User: The target is elongation factor P from asterids, with this sequence: MEPDTYSQLEVPRHLFGESLVYLQDDMKVTVQLYDERPMSVSIPNRVTCTVAEAAQALKGSGPTPYKKVLLDNGLTVQVPAHIFAGDKIIVSTSDNSYVGRA

The starting minibinder is: SEAEAIYLRRVEEQARKIREELKRRLPKDKLKYIDVIVQIVKIIAKAMGKYAKGSMTVTIIFQMPGLELEITLRLDEKGNLFYRMNVRELNN

Predicted starting complex, target first:
């Protein structure tokens, strides 16, 4: 039984950042290890995501060409106004940004 | 929730099996990596449970000096977690 203080159980979660939200079927994750420690974690730079919810209400204070939508993985991304629920979009995993329609 | 707790127990069970297999298959000078490998596998397996829509397969490629370890995790639609492991020594 490990003691309450687990020095090796707290892998730096900062190496993953928020990239785990992009996990999907057939994905490869590459981890480089040196001296018992992870040095880098890599996932694909672009992934196709599905929009779960588009912003239902348009903002009334000045139109904007972009709106926030919720992806089916829980991430919120700004997209052009013509993107709606059910649409597949390409997202850059490095900065969580809209790249284009899938 | 009960489903989440059941899944987390399955992750721990597979993590123990992976640890034992790593002890058998890794060269002696790579045994020092086992704890961090198991921690990363558990982190990814937990995320798979959160984000899977039905089933999901994720391949984790661990690169160490002179050796590459591949662990493939598969989560089925019933919430069962399976793994496969491949160890390759690098020729250099």
């Amino acid at each position: 039984m490990e003691p309450d203080t687990y020095s090796q159980l707290e892998v730096p979660r900062h190496l993953f950042g928020e990239s785990l939200v992009y996990l999907q079927d057939d994905m490869k994750v590459t981890v480089q290890l040196y001296d018992e420690r992870p040095m880098s974690v890599s996932i694909p730079n672009r992934v196709t995501c599905t929009v779960a919810e588009a912003a239902q209400a348009l903002k009334g204070s000045g139109p904007t060409p972009y709106k926030k939508v919720l992806l089916d993985n829980g991430l919120t991304v700004q997209v052009p106004a013509h993107i709606f629920a059910g649409d597949k979009i390409i997202v850059s995993t490095s900065d969580n940004s809209y790249v284009g329609r899938a | 929730s009960e489903a989440e707790a059941i899944y987390l127990r399955r992750v721990e069970e597979q993590a123990r099996k992976i640890r034992e297999e790593l002890k058998r298959r890794l060269p002696k000078d790579k045994l020092k990596y086992i704890d961090v490998i198991v921690q990363i596998v558990k982190i990814i397996a937990k995320a798979m449970g959160k984000y899977a829509k039905g089933s999901m397969t994720v391949t984790i490629i661990f690169q160490m000096p002179g050796l590459e370890l591949e662990i493939t995790l598969r989560l089925d639609e019933k919430g069962n977690l399976f793994y496969r492991m491949n160890v390759r020594e690098l020729n250099n």

Reply: All structures and binding effects here are computed rather than measured, so they may be mistaken.

User: The first design makes Y51E and M64Q. Tyr51, on the binder's second helix, rests against target Leu20 and Val21, and Met64, on its first strand, touches target Leu33. True or false: these mutations change binding very little.

Reply: False; predicted binding deteriorates sharply, so the starting design remains the baseline. Glu51 finds no stable partner, Gln64 only grazes target Asp35, and the binder shifts position. Losing two hydrophobic contacts probably hurts, though their shares cannot be separated.

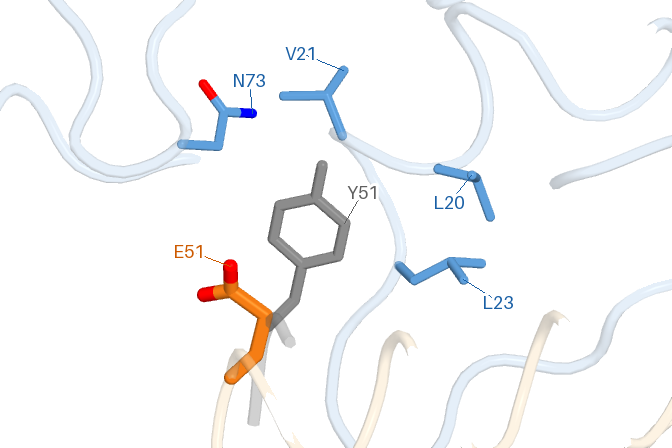
Y51E near target Leu20 and Val21, with the old side chain gray, the new one orange and target residues blue. Dashes in these pictures mark polar contacts in a single prediction; some don't hold up in repeat predictions, and the text doesn't count them.

User: Helix residue Ile44 touches target Phe16 and Val29, and strand residue Phe62 touches target Val31 and Leu33. Would you expect I44K with F62W to loosen the binder's hold?

Reply: Yes, the modelled hold loosens greatly, and neither is kept. Both new residues retain those partners, and Lys44 adds target Leu20. A charge among hydrophobic side chains is likely costly, and the larger tryptophan may contribute.

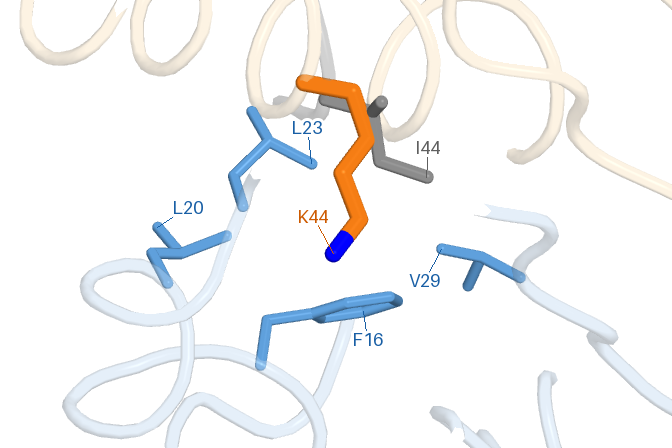
I44K beside target Phe16, Leu20, Leu23 and Val29.

User: Helix residue Ile40 meets target Val11, Phe16, Val31 and Pro38, while loop residue Lys53 forms a salt bridge with target Asp72. Do I40V and K53Y leave affinity intact?

Reply: Yes, predicted affinity is essentially intact, and the baseline stays. Val40 reaches only target Phe16, and Tyr53 hydrogen-bonds to the backbone of target Asp72. New helix contacts with target Pro12 and Met39 may offset the losses.

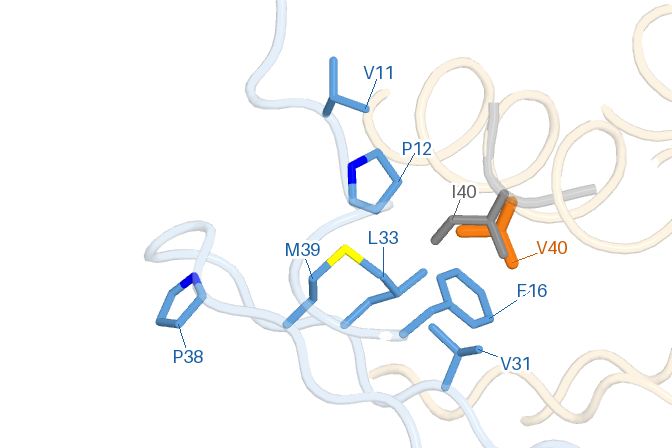
I40V among target Val11, Phe16, Val31 and Pro38.

User: On the helix, Asp35 has no lasting target contact and Ala47 touches target Leu20. Do D35N and A47S reduce affinity?

Reply: No, they raise the predicted affinity, and this design becomes the baseline. Asn35 still has no steady partner and Ser47 still touches target Leu20, so the contacts do not explain the gain. Removing a negative charge might help against this acidic target.

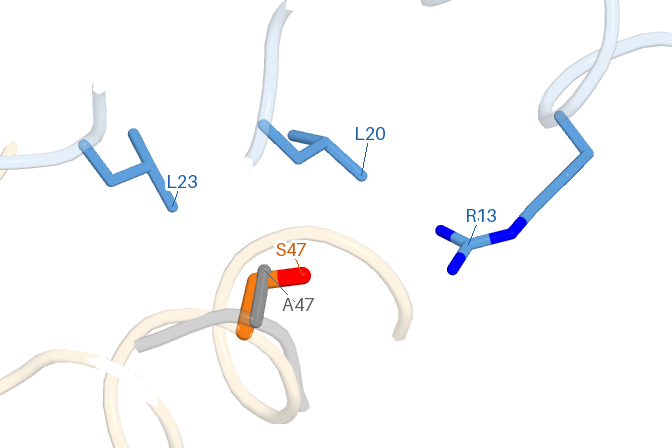
A47S with target Arg13, Leu20 and Leu23.

User: Binder Tyr33, on the helix, lies against target Leu33, Tyr34 and Glu36 and hydrogen-bonds to the backbone of Asp35. Binder Phe62 covers target Val31 and Leu33. How would you rate Y33F with F62D?

Reply: Harmful, according to the prediction, so both are dropped. The binder shifts, and each new residue touches only target Leu33. Phenylalanine lacks tyrosine's hydrogen-bonding hydroxyl, and aspartate brings charge to a hydrophobic patch; either could be responsible.

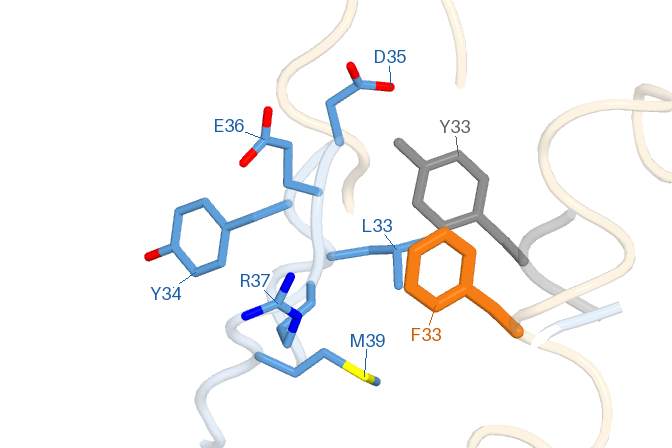
Y33F beside target Leu33, Tyr34, Asp35 and Glu36.

User: Ser47 touches target Leu20, and strand residue Thr57 uses its backbone to bond with target Asp25 and Asp26. True or false: compared with the baseline, S47Y and T57Y change binding very little.

Reply: True, as modelled, and neither is carried forward. Tyr47 still meets target Leu20, while Tyr57 preserves the backbone hydrogen bonds and adds one to target Met27. Pairing through the main chain probably makes position 57 tolerant of a different side chain.

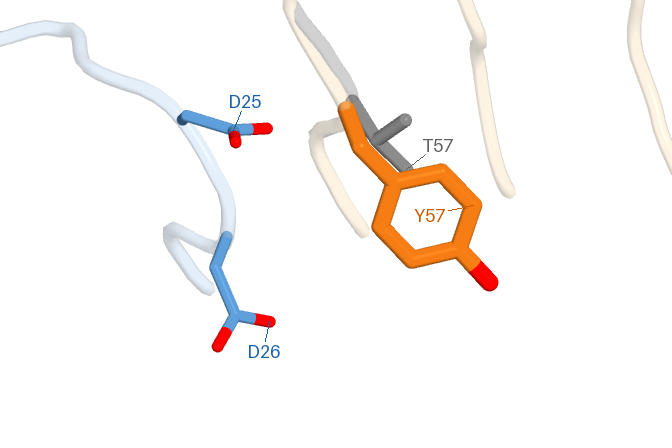
T57Y next to target Asp25 and Asp26.

User: In this baseline, helix residue Gln39 brushes target Gln8 and Leu9, and binder Ile40 contacts target Phe16 and Val31. Would you expect Q39H and I40L to loosen the hold?

Reply: No, the computed hold is about the same, so the baseline stands. His39 leans on target Leu9, and Leu40 meets target Phe16 and Pro38. Like the valine design, this suggests that position 40 accepts several aliphatic shapes.

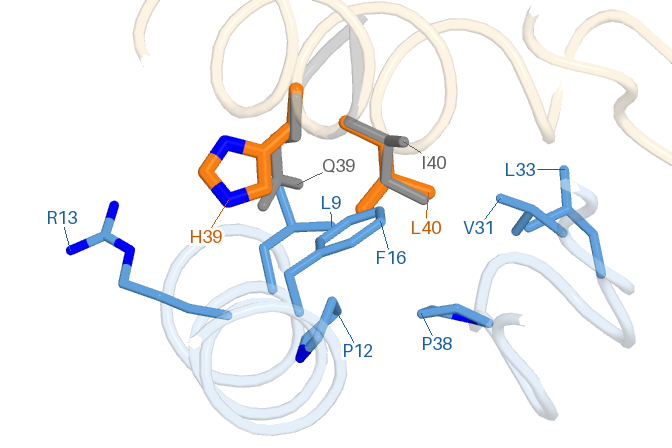
I40L and Q39H with target Leu9, Phe16, Val31 and Pro38.

User: Ile44 touches target Phe16 and Val29. Strand residue Gln63 contacts target Thr30, touches and hydrogen-bonds to Gln32, and pairs with the backbone of Val31 and Leu33. Do I44F and Q63E leave affinity intact?

Reply: Predicted affinity actually increases, and both join the baseline. Glu63 makes the same contacts as the glutamine, while Phe44 spans target Leu20, Leu23 and Val29. The ring plausibly fills this hydrophobic patch better, although the design does not isolate its effect.

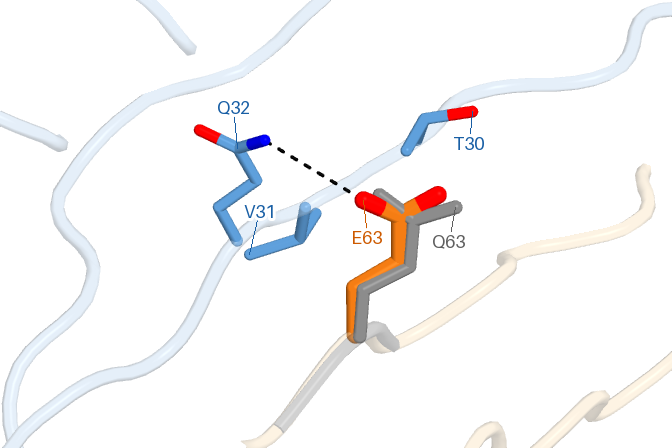
Q63E alongside target Thr30, Val31 and Gln32.

User: Phe44 now occupies that patch, and strand residue Thr59 touches target Lys28 while pairing with the backbone of Met27 and Val29. Do F44W and T59L reduce affinity?

Reply: Yes, they are predicted to reduce it, and both are set aside. Leu59 preserves the strand contacts, and Trp44 adds target Phe16, Ser19 and Met27. However, binder Ser47 and Tyr51 lose target Leu20, so the bigger ring may gain contacts at its neighbors' expense. Leucine also generally favors strands less than threonine does.

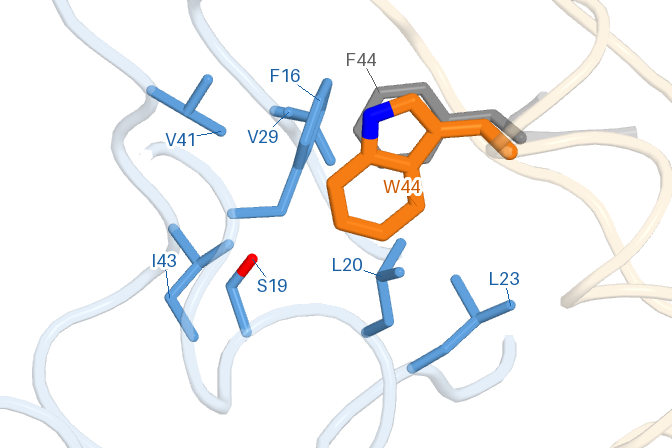
F44W among target Phe16, Ser19, Leu20, Leu23 and Val29.

User: Phe44 sits on target Leu20, Leu23 and Val29, and binder Tyr51 on target Leu20, Val21 and Asn73. Rate F44H with Y51W.

Reply: Most likely harmful, going by the prediction, so the baseline holds. His44 touches target Phe16 and Leu20 and hydrogen-bonds to Ser19, but gives up Leu23 and Val29. Binder Trp51 only skims target Leu20 and Asp72. One new polar bond probably cannot repay poorer packing at both sites.

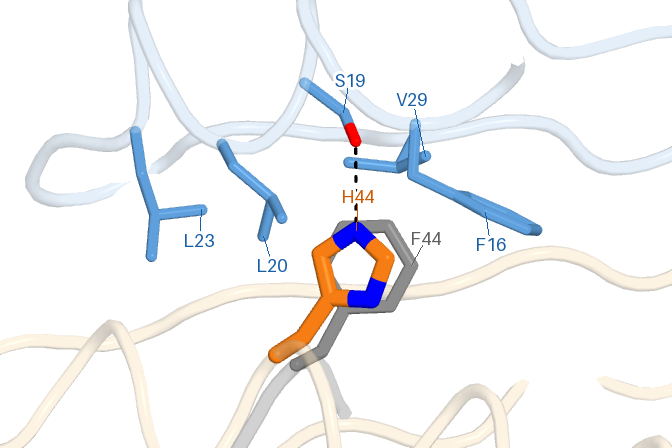
F44H near target Phe16, Ser19 and Leu20.

User: S47A and E63Q restore two starting residues, where Ser47 touches target Leu20 and Glu63 lies along target Thr30 to Leu33. True or false: binding changes very little.

Reply: True; predicted binding is similar, and the baseline keeps Ser47 and Glu63. The restored residues make the same contacts, apart from a hydrogen bond to target Gln32. This hints that Asn35 and Phe44 matter more to the earlier gains, though the two reversions could offset each other.

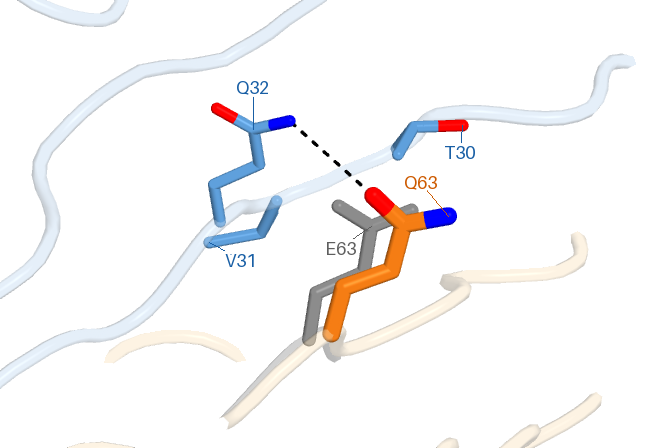
E63Q with target Thr30, Val31 and Gln32.

User: Binder Asn35 has no steady partner, and strand residue Met56 rests on target Leu23 and Gln24. Would you expect N35I and M56Y to loosen the hold?

Reply: Yes, it loosens in the model, and neither stays. Ile35 hardly reaches target Leu9. Tyr56 bonds to the backbone of target Leu23 and Gln24 and lies against Gln24 and Asp25. Meanwhile, the binder's helix loses contacts with target Phe16, Leu20 and Pro38, which may outweigh those bonds.

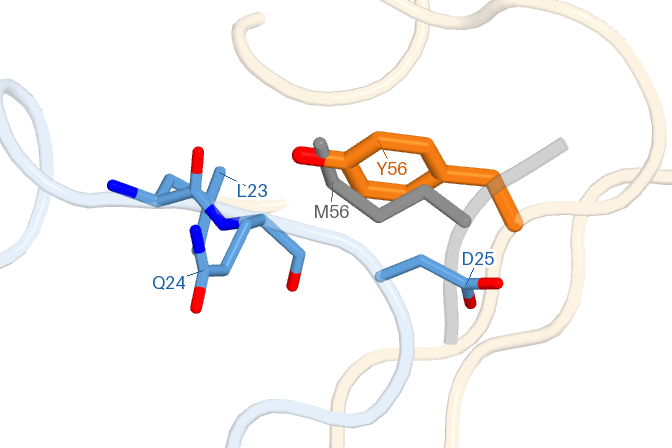
M56Y beside target Leu23, Gln24 and Asp25.

User: On the helix, Lys32 touches target Glu36, and Ile40 nestles against target Phe16, Val31 and Pro38. Do K32Q and I40N leave affinity intact?

Reply: No, predicted affinity drops steeply, and the design is discarded. No reliable bound arrangement emerges, so there are no new contacts to describe. Since valine and leucine are tolerated at position 40, polar asparagine is the likelier cause, but K32Q cannot be excluded.

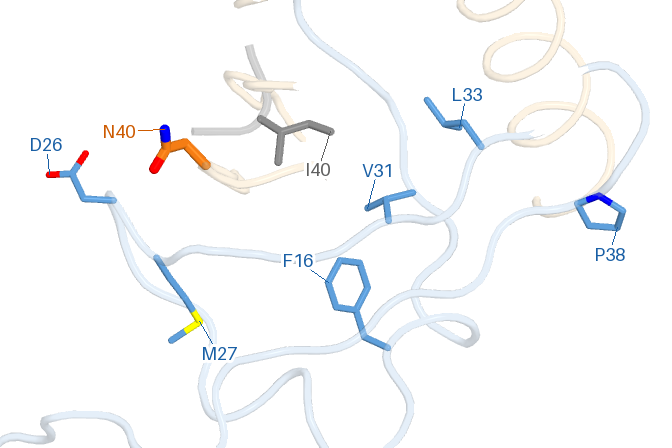
I40N with target Phe16, Val31 and Pro38.

User: Helix residue Ile37 touches target Leu33, and binder Tyr51 touches target Leu20, Val21 and Asn73. Do I37L and Y51K reduce affinity?

Reply: No, computed affinity rises, making this the new baseline. Leu37 keeps target Leu33. Lys51 hydrogen-bonds to the backbone of target Leu20 and Val21 and lies along Val21 and Leu23. Lysine may suit the end of this target helix, offering an amine to its carbonyls and a carbon chain to its side chains. Leu37 may also contribute.

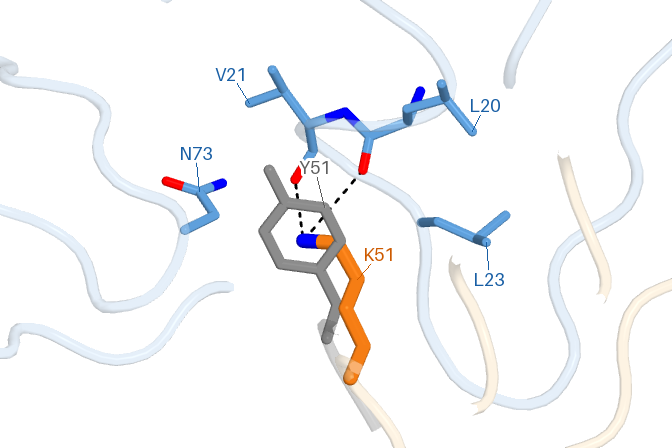
Y51K near target Leu20, Val21, Leu23 and Asn73.

User: Leu37 contacts target Leu33, while Glu63 touches target Thr30 and Gln32 and pairs with the backbone of Val31 and Leu33. How do you rate L37A with E63D?

Reply: Very harmful to predicted binding, so neither is adopted. Ala37 has no lasting contact, Asp63 merely brushes target Thr30 to Gln32, and the binder moves. Alanine is probably too short to reach, and aspartate, a poor strand former, may undermine the backbone pairing.

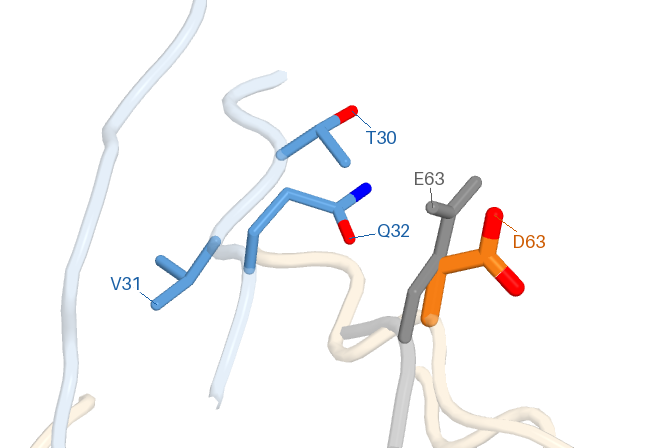
E63D alongside target Thr30, Val31 and Gln32.

User: Binder Tyr33 touches target Leu33 and Glu36 and bonds to the backbone of Asp35. Binder Lys51 bonds to the backbone of target Leu20 and Val21. True or false: Y33H and K51F change binding very little.

Reply: False; modelled binding deteriorates, and the baseline is unchanged. His33 retains only target Glu36, and Phe51 rests on target Leu20 and Val21 without bonding to them. Both positions lose hydrogen bonds to the target backbone, a likely reason for the decline.

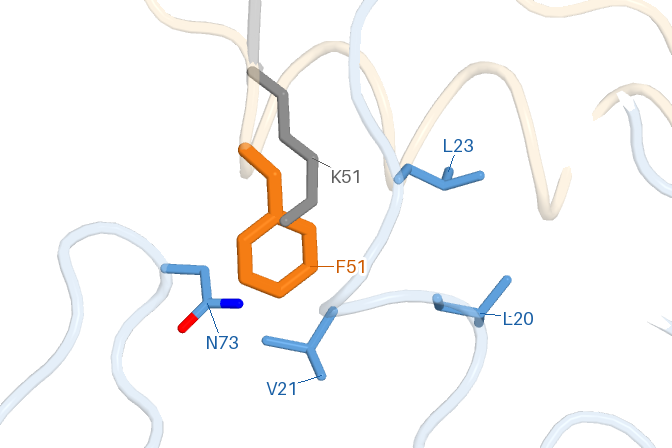
K51F beside target Leu20, Val21 and Leu23.

User: Helix residue Val36 touches target Leu33 and Glu36, and binder Phe44 now meets target Phe16, Ser19, Leu20, Leu23 and Val29. Would you expect V36A and F44L to loosen the hold?

Reply: Yes, the predicted hold weakens, so both are left behind. Ala36 makes only glancing contacts, and Leu44 keeps just target Phe16 and Leu23. The smaller side chains probably leave the hydrophobic interface underfilled.

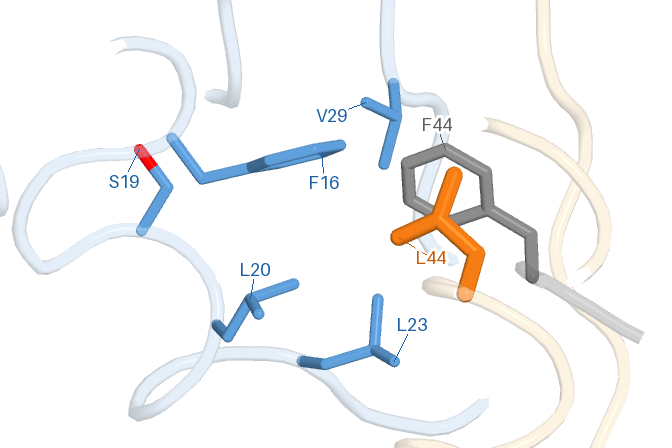
F44L among target Phe16, Leu20, Leu23 and Val29.

User: On the binder's strand, Ile60 grazes target Val29 and Val31, and Met64 touches target Leu33. Do I60V and M64F leave affinity intact?

Reply: No, computed affinity falls sharply, and neither is kept. Val60 contacts target Val29 and Phe64 still meets target Leu33, so their own contacts do not explain it. The rigid ring may disturb the nearby binder helix, where Lys32, Tyr33 and Val36 each lose an interaction.

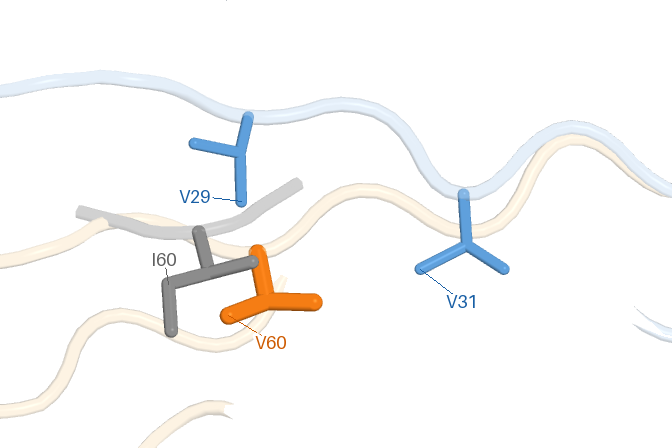
I60V with target Val29 and Val31, the old binder overlaid on the new pose.

User: Which design comes out best?

Reply: The one carrying D35N, I37L, I44F, A47S, Y51K and Q63E. It is predicted to bind far better than the start, with a confidently modelled interface. Its sequence is: SEAEAIYLRRVEEQARKIREELKRRLPKDKLKYINVLVQIVKIFAKSMGKKAKGSMTVTIIFEMPGLELEITLRLDEKGNLFYRMNVRELNN

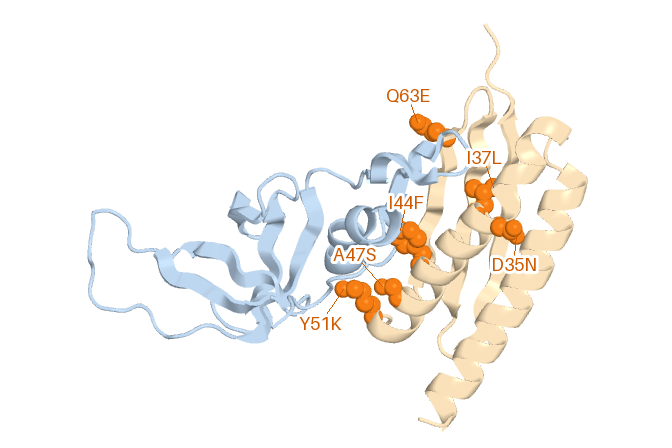
The whole final complex, with the target pale blue, the binder pale orange and side chains that differ from the start as orange spheres.

User: What does this target want from a binder?

Reply: The predictions favor a strand that pairs with the target's backbone from Asp26 to Leu33, through binder positions 57, 59, 61 and 63. Glutamate or glutamine suits 63, while binder Met56, Val58, Phe62 and Met64 supply hydrophobic packing.

Beside it, they favor a helix with a hydrophobic face: valine at 36 and leucine or isoleucine at 37 against target Leu33, an aliphatic residue at 40 against target Phe16, and phenylalanine at 44 among target Leu20, Leu23 and Val29. At either end, binder Tyr33 and Lys51 combine packing with hydrogen bonds to the target backbone. The side chains at 39, 47, 53 and 57 appear more forgiving.

Because the mutations come in pairs, individual blame is uncertain. Still, the predictions argue against polar residues at 40, 44, 62 or 64, glutamate at 51, aspartate at 63, alanine at 36 or 37, and extra bulk beyond Phe44, Met56, Phe62 or Met64.